# A helical minibinder against a fungal rhodanese domain

A methionine on a target helix stood out in this site, lying between a patch of aliphatic side chains and a polar threonine and asparagine. The target was a rhodanese domain-containing protein from Hypocreomycetidae, and a 90-residue minibinder met it with two helices.

Target: MMKEDESVAGKDYLLIDLRRTDHQGGTIRGSINLPAQSLYPALPTVYNMIKAAGIRRVIWYCSSSRGRGTRAACWFSDYLEEKGDTSTQSLILLDGIKGWAKGGAEYVECIDDYDHAYWESQ

Starting binder: MSREERRRRRERNARAIARILSNFTEEQAARFLAENGATLREILRHASGGSDGRFVIDLRLRDDDGRYRRYRVFFDDDGSSDPHPLREIR

In silico complex, binder last:
Amino acid sequence: MMKEDESVAGKDYLLIDLRRTDHQGGTIRGSINLPAQSLYPALPTVYNMIKAAGIRRVIWYCSSSRGRGTRAACWFSDYLEEKGDTSTQSLILLDGIKGWAKGGAEYVECIDDYDHAYWESQ
Amino acid sequence: MSREERRRRRERNARAIARILSNFTEEQAARFLAENGATLREILRHASGGSDGRFVIDLRLRDDDGRYRRYRVFFDDDGSSDPHPLREIR
Repeated sequence: MMKEDESVAGKDYLLIDLRRTDHQGGTIRGSINLPAQSLYPALPTVYNMIKAAGIRRVIWYCSSSRGRGTRAACWFSDYLEEKGDTSTQSLILLDGIKGWAKGGAEYVECIDDYDHAYWESQ
Repeated sequence: MSREERRRRRERNARAIARILSNFTEEQAARFLAENGATLREILRHASGGSDGRFVIDLRLRDDDGRYRRYRVFFDDDGSSDPHPLREIR
């Protein structure tokens, strides 16, 4: 239970949902939806926002985090290196929202607009 | 995507952004929005299916005296320039 460390989305970490057209099933509470197609030009703005907010962890996800999540995490990590920032982490949510939806009632409770029928069919 | 679903996405993103911006002082928020507001508006437009939907957030920010004041931020893509991105309310 990673939430047991008392981390708070929007205060201690930024959770980014990279889905656009495949956003079905709901979203993990507290995440901002930044579709991967729009992300690269927005990286400076994401960085400026988290630095001013004092946020040191950015966590990227999509459905399973195998493609878009990895690419986004790498692009942001490259940006951090360009800025000389060693205090900020660019992280991937392992198994994405699909993994989260399979985590049982405690995890499902944190999915806003949860669609049971959708996840049963996956 | 239905109109109702686009509205829910816009509102959810608004709450998430407002929570992050609530960590700012008034000066930090005004500066950030002046420099980055157009990019944020474009991101929110894409997240809501590419519509010209309006995006408005209300913030409670600390001023230089340490007092909290309420502000409204408009993220409409209407082409207007806004030199004062924070509008004090109430």

All structures and outcomes here were predicted rather than measured, and real binding may differ. Each variant was built on the reference, meaning the best design up to that point.

## Around the target's Met49

The first variant combined S22N, F32V and H46E. The binder's Ser22 had grazed target Lys11, Phe32 had rested on Asn48 and Met49, and His46 on Ser38. It ranked far lower than the start. Asn22 found no steady partner, Glu46 lay against target Pro35, and Val32 hardly reached the target. Losing the aromatic cover over Met49 was a plausible cause, though not an isolated one.

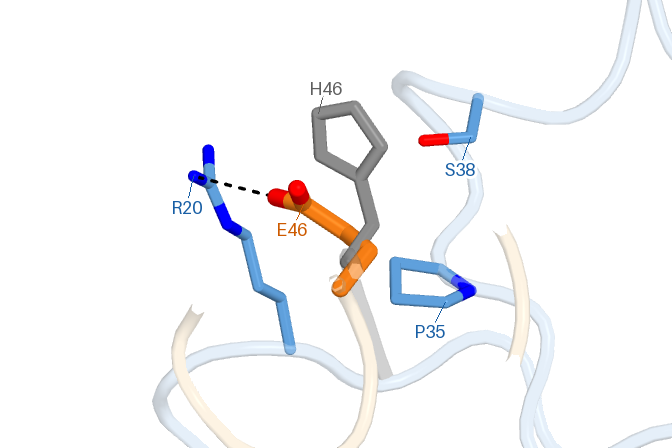
H46E near target Arg20, Pro35 and Ser38, with the old side chain gray, the new one orange and target residues blue. Dashes in these pictures mark polar contacts in a single prediction; the discussion ignores those that don't recur across predictions.

F24M changed a binder loop residue that sat on target Ala52 and Ala53. It came out ahead in the prediction and became the reference. Met24 kept both alanines and added Met49, probably because a flexible chain could follow this nonpolar surface better than a rigid ring.

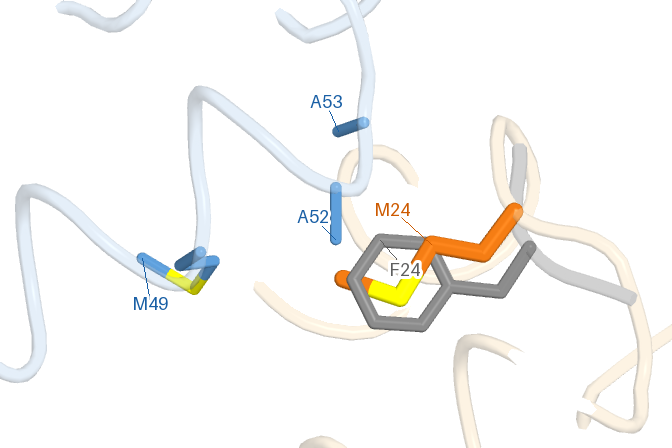
F24M beside target Met49, Ala52 and Ala53.

Next came M24A, F32M and T39I. Binder Met24 had covered that nonpolar patch, Phe32 had touched target Thr45, Asn48 and Met49, and Thr39 had met Ala42 and Thr45. The set was predicted to diminish binding greatly. Ile39 kept its partners, but Ala24 reached only Ala52 and Met32 lost Thr45, suggesting that the packing around Met49 had become too thin.

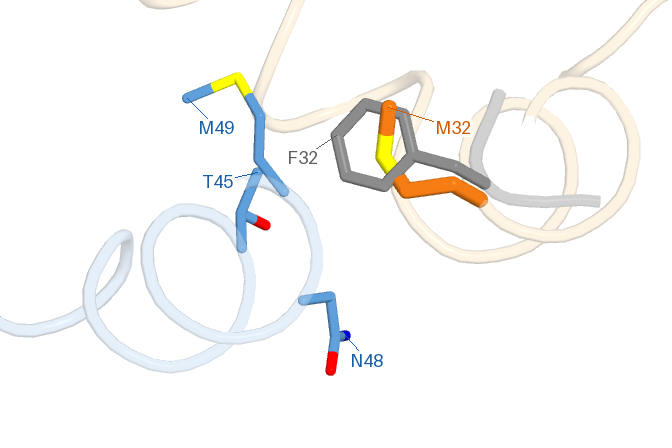
F32M with target Thr45, Asn48 and Met49.

A16M, N36H and A47V were tried together. Binder Ala16 had touched target Ile32, Asn36 had hydrogen-bonded to Thr45 and Asn48, and Ala47 had met Asn33. The ranking hardly moved, and the reference stayed. His36 preserved the hydrogen bonds, Val47 stayed on Asn33, and Met16 added target Ala9 and Gly30. Lost packing at binder Ile20 and Leu21 may have offset the gains.

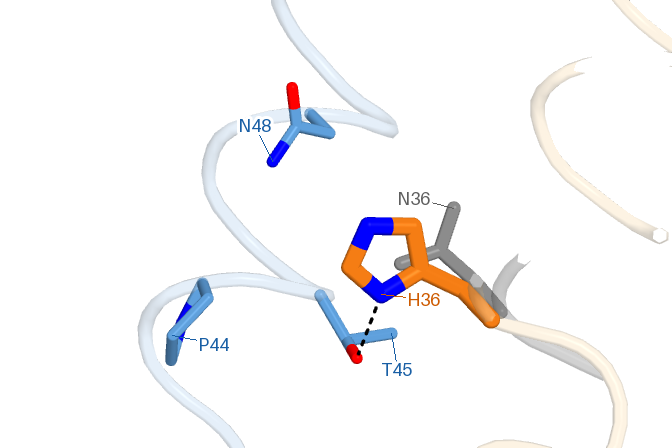
N36H against target Pro44, Thr45 and Asn48.

## The first helix and its neighbours

E5L replaced a binder glutamate that only brushed target His23. The variant ranked level with the reference. Leu5 made no lasting contact, and the salt bridge from binder Arg12 to target Asp113 disappeared at no evident cost.

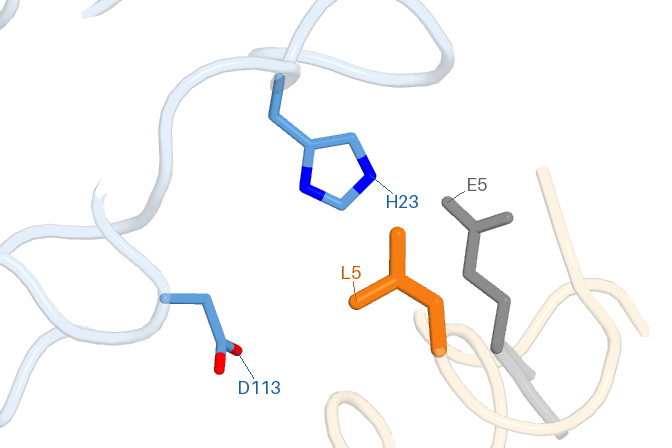
E5L near target His23 and Asp113.

The next variant carried I20Q, M24V and T39K. Binder Ile20 had nestled among target Gly10, Leu14, Ile32, Met49 and Ile55, with Met24 on the adjoining patch and Thr39 on Ala42 and Thr45. It was markedly inferior by the score. Gln20 retained only Leu14 and Ile55, and Val24 only Ala53, while Lys39 kept its partners. A polar amide in the hydrophobic centre was a likely liability, perhaps compounded by the shorter valine.

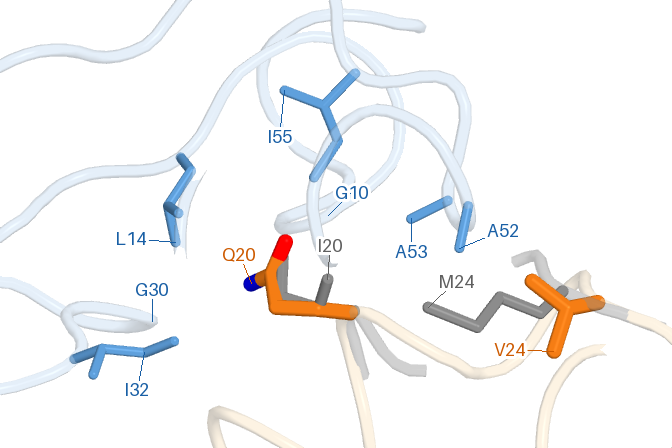
I20Q and M24V among target Gly10, Leu14, Ile32, Ala52, Ala53 and Ile55.

R12L, I43G and H46E followed. Binder Arg12 had touched target Thr27 and paired with Asp113, Ile43 had packed against Leu34 and Ala42, and His46 against Ser38. This variant ranked higher and became the reference, with all three edits carried forward.

Leu12 lay on target Asp112, and binder Arg8 now paired with Asp113. Gly43 made only glancing contact, but Glu46 formed a salt bridge with target Arg20 and a hydrogen bond to Gln37. Glu46 had made neither in the first variant, so removing Ile43 may have let it approach, although no edit could be credited alone.

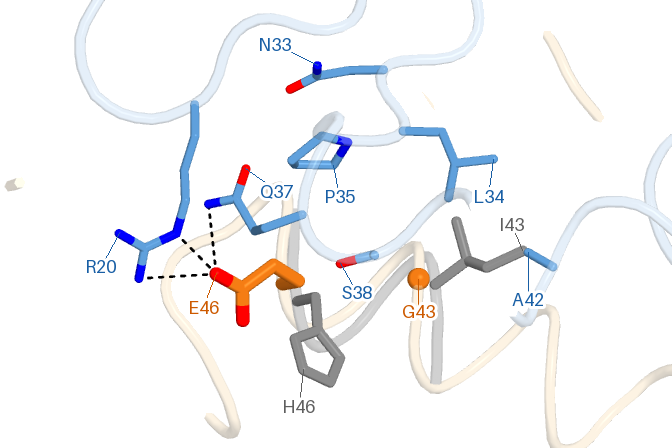
H46E and I43G with target Arg20, Leu34, Pro35, Gln37, Ser38 and Ala42.

N13H altered a binder residue that lay against target Asn33 and hydrogen-bonded to its backbone. This lone edit fell far behind in the prediction. His13 kept the hydrogen bond but leaned onto target Ile32, which binder Ile17 no longer touched. Leu21 also lost target Met49, so the ring may have nudged the helix out of its seat.

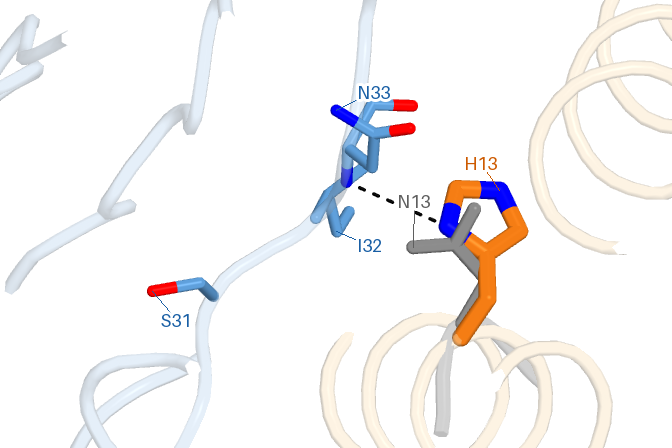
N13H beside target Ser31, Ile32 and Asn33.

## The second helix and the flanking contacts

E27A removed a binder glutamate that had no stable contact with the target. Predicted binding was essentially unchanged. Ala27 made none either, as would be expected outside the interface.

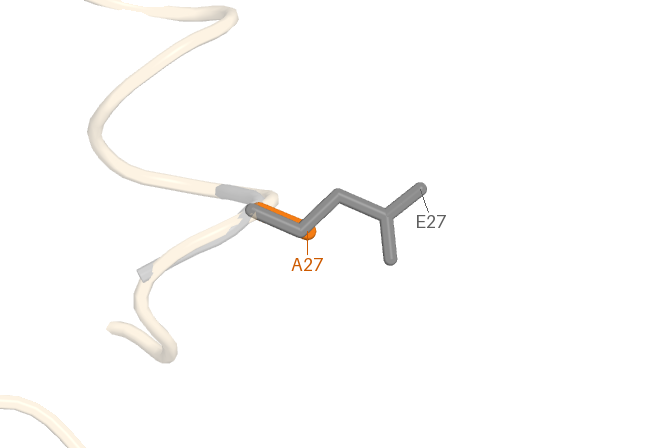
E27A, with no target residue close enough to draw.

R9L, L12I and N36D came as a group. Binder Arg9 had touched target His23 and hydrogen-bonded to the Arg20 backbone, Leu12 had met Asp112, and Asn36 had bonded to Thr45 and Asn48. The group ranked lower. Asp36 kept those bonds, while Leu9 moved to Asn33 and Ile12 to Thr27. Binder Glu46 also lost its salt bridge, so weaker anchoring around target Arg20 may have contributed.

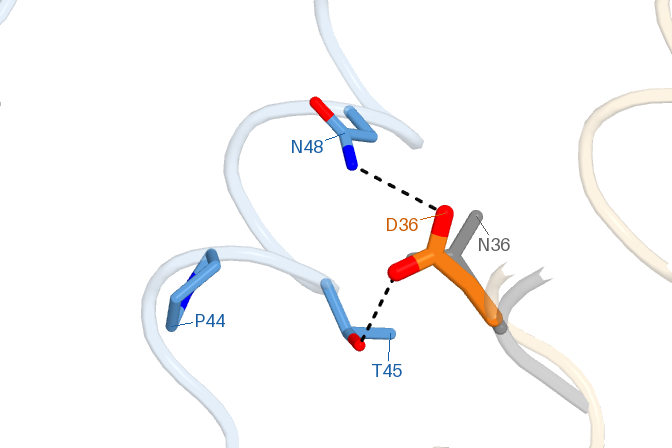
N36D with target Pro44, Thr45 and Asn48.

Another variant joined A16Q, F32V and N36H. Binder Ala16 had sat on target Gly30 and Ile32, Phe32 on Thr45, Asn48 and Met49, and Asn36 on Thr45 and Asn48. By the score, it was inferior. Gln16 added Ser31 and His36 added Pro44, but Val32 again only skimmed the surface, and binder Ile17 lost target Ile32. Too little bulk at 32 or too much at 16 could have been responsible.

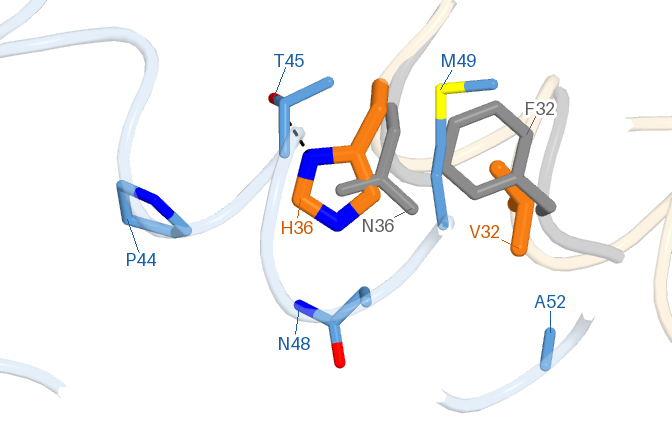
N36H and F32V near target Pro44, Thr45, Asn48, Met49 and Ala52.

N36H was then made alone, replacing the binder amide bonded to target Thr45 and Asn48. It came out about even with the reference. His36 maintained both bonds and reached Pro44, which suggested that the previous loss had come from A16Q, F32V or both.

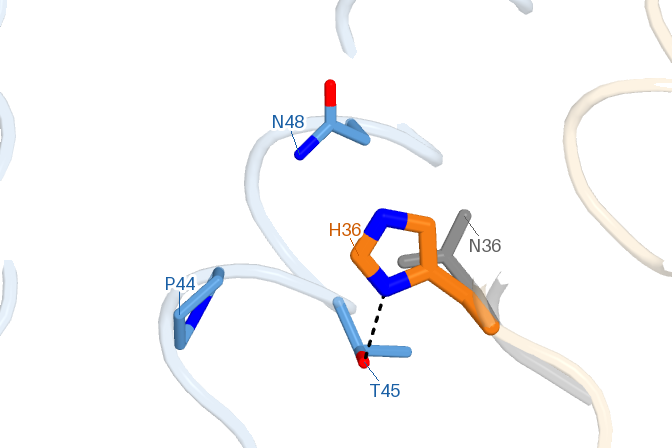
N36H alongside target Pro44, Thr45 and Asn48.

## Near the target's Arg20 and Ile32

Q28F, L40V and E46W were combined next. Binder Gln28 and Leu40 had lightly touched target Ala52 and Thr45, respectively, while Glu46 had engaged Arg20, Pro35 and Gln37. The variant ranked much lower. It could not be placed on the target with confidence, so its contacts offered no explanation, though a bulky indole seemed ill suited to the glutamate's polar niche.

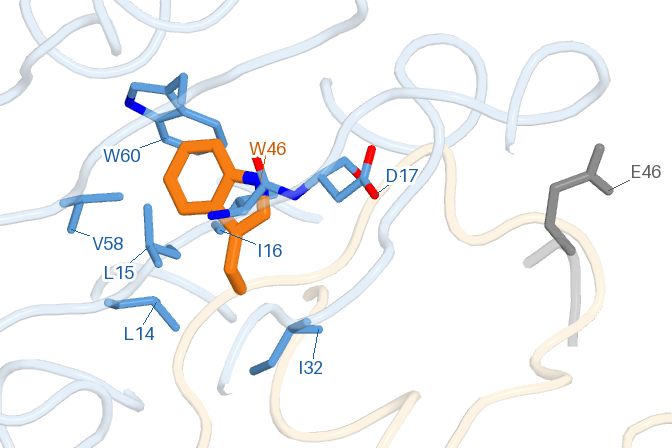
E46W, with the variant laid onto the earlier design's pose, near target Leu14, Asp17, Ile32, Val58 and Trp60.

A16M, this time by itself, enlarged the binder alanine lying on target Gly30 and Ile32. It was predicted to diminish binding. Met16 added target Ala9, but binder Arg8, Leu12 and Glu46 each lost packing. The extra bulk perhaps shifted the binder, a cost that the earlier reference or the accompanying edits may have masked before.

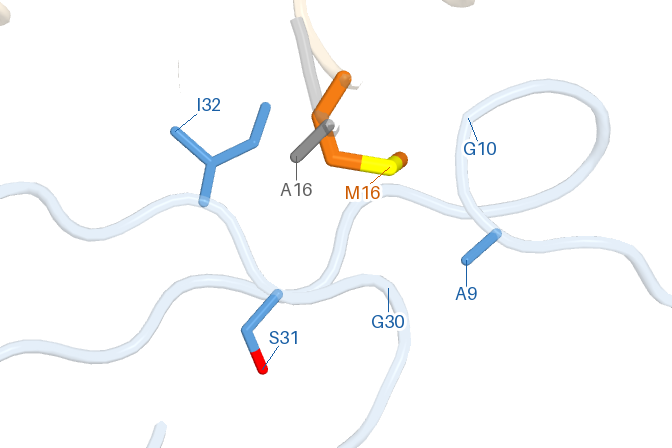
A16M with target Ala9, Gly10, Gly30, Ser31 and Ile32.

I17R, E46M and A47V were made together. Binder Ile17 had rested on target Ile32, Glu46 had bonded to Arg20 and Gln37, and Ala47 had touched Asn33 and Pro35. The combination came out far behind in the prediction, with no reliable placement from which to read contacts. Putting a charge beside Ile32 and removing the polar group at 46 were both plausible causes.

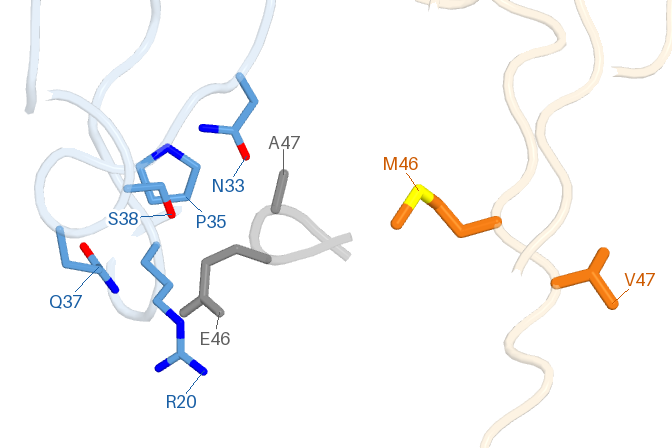
E46M and A47V, with the variant laid onto the earlier design's pose, near target Arg20, Asn33, Pro35, Gln37 and Ser38.

E46Q neutralised the binder glutamate that paired with target Arg20, bonded to Gln37 and touched Pro35. It ranked about the same, and the reference was retained. Gln46 hydrogen-bonded to both Arg20 and Gln37, implying that polar contact could suffice without the charge.

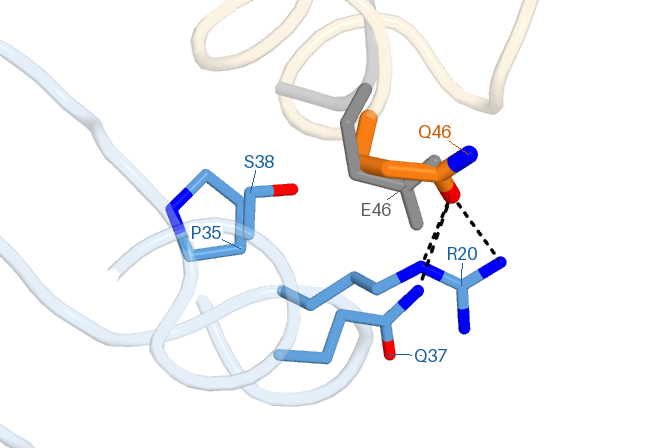
E46Q with target Arg20, Pro35, Gln37 and Ser38.

## The whole interface

The best design carried R12L, F24M, I43G and H46E. It ranked far higher than the start, and its interface was predicted with confidence.

Final binder: MSREERRRRRELNARAIARILSNMTEEQAARFLAENGATLREGLREASGGSDGRFVIDLRLRDDDGRYRRYRVFFDDDGSSDPHPLREIR

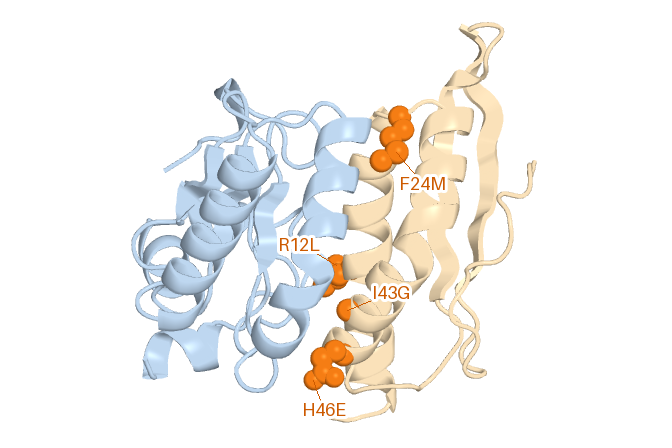
The final complex, with the target pale blue, the binder pale orange and side chains that differ from the start as orange spheres.

The predictions favored a hydrophobic centre on target Leu14, Ile32, Met49 and Ile55, covered by binder Ile17, Ile20, Leu21 and Phe32, with a flexible Met24 reaching across Ala52 and Ala53. Around it, they favored a compact Asn13 at the target's Asn33 backbone, a small Ala16, and asparagine or histidine at 36 for target Thr45 and Asn48. Near target Arg20, the preferred arrangement had binder Arg9 and glutamate or glutamine at 46, alongside Gly43 and Leu12, whose separate contributions were unresolved.

The clearest edits to avoid were histidine at binder position 13 and, in the final setting, methionine at 16. On evidence from combined edits only, the predictions also disfavored polar residues at 17 or 20, smaller side chains at 24 or 32, and nonpolar ones at 9 or 46.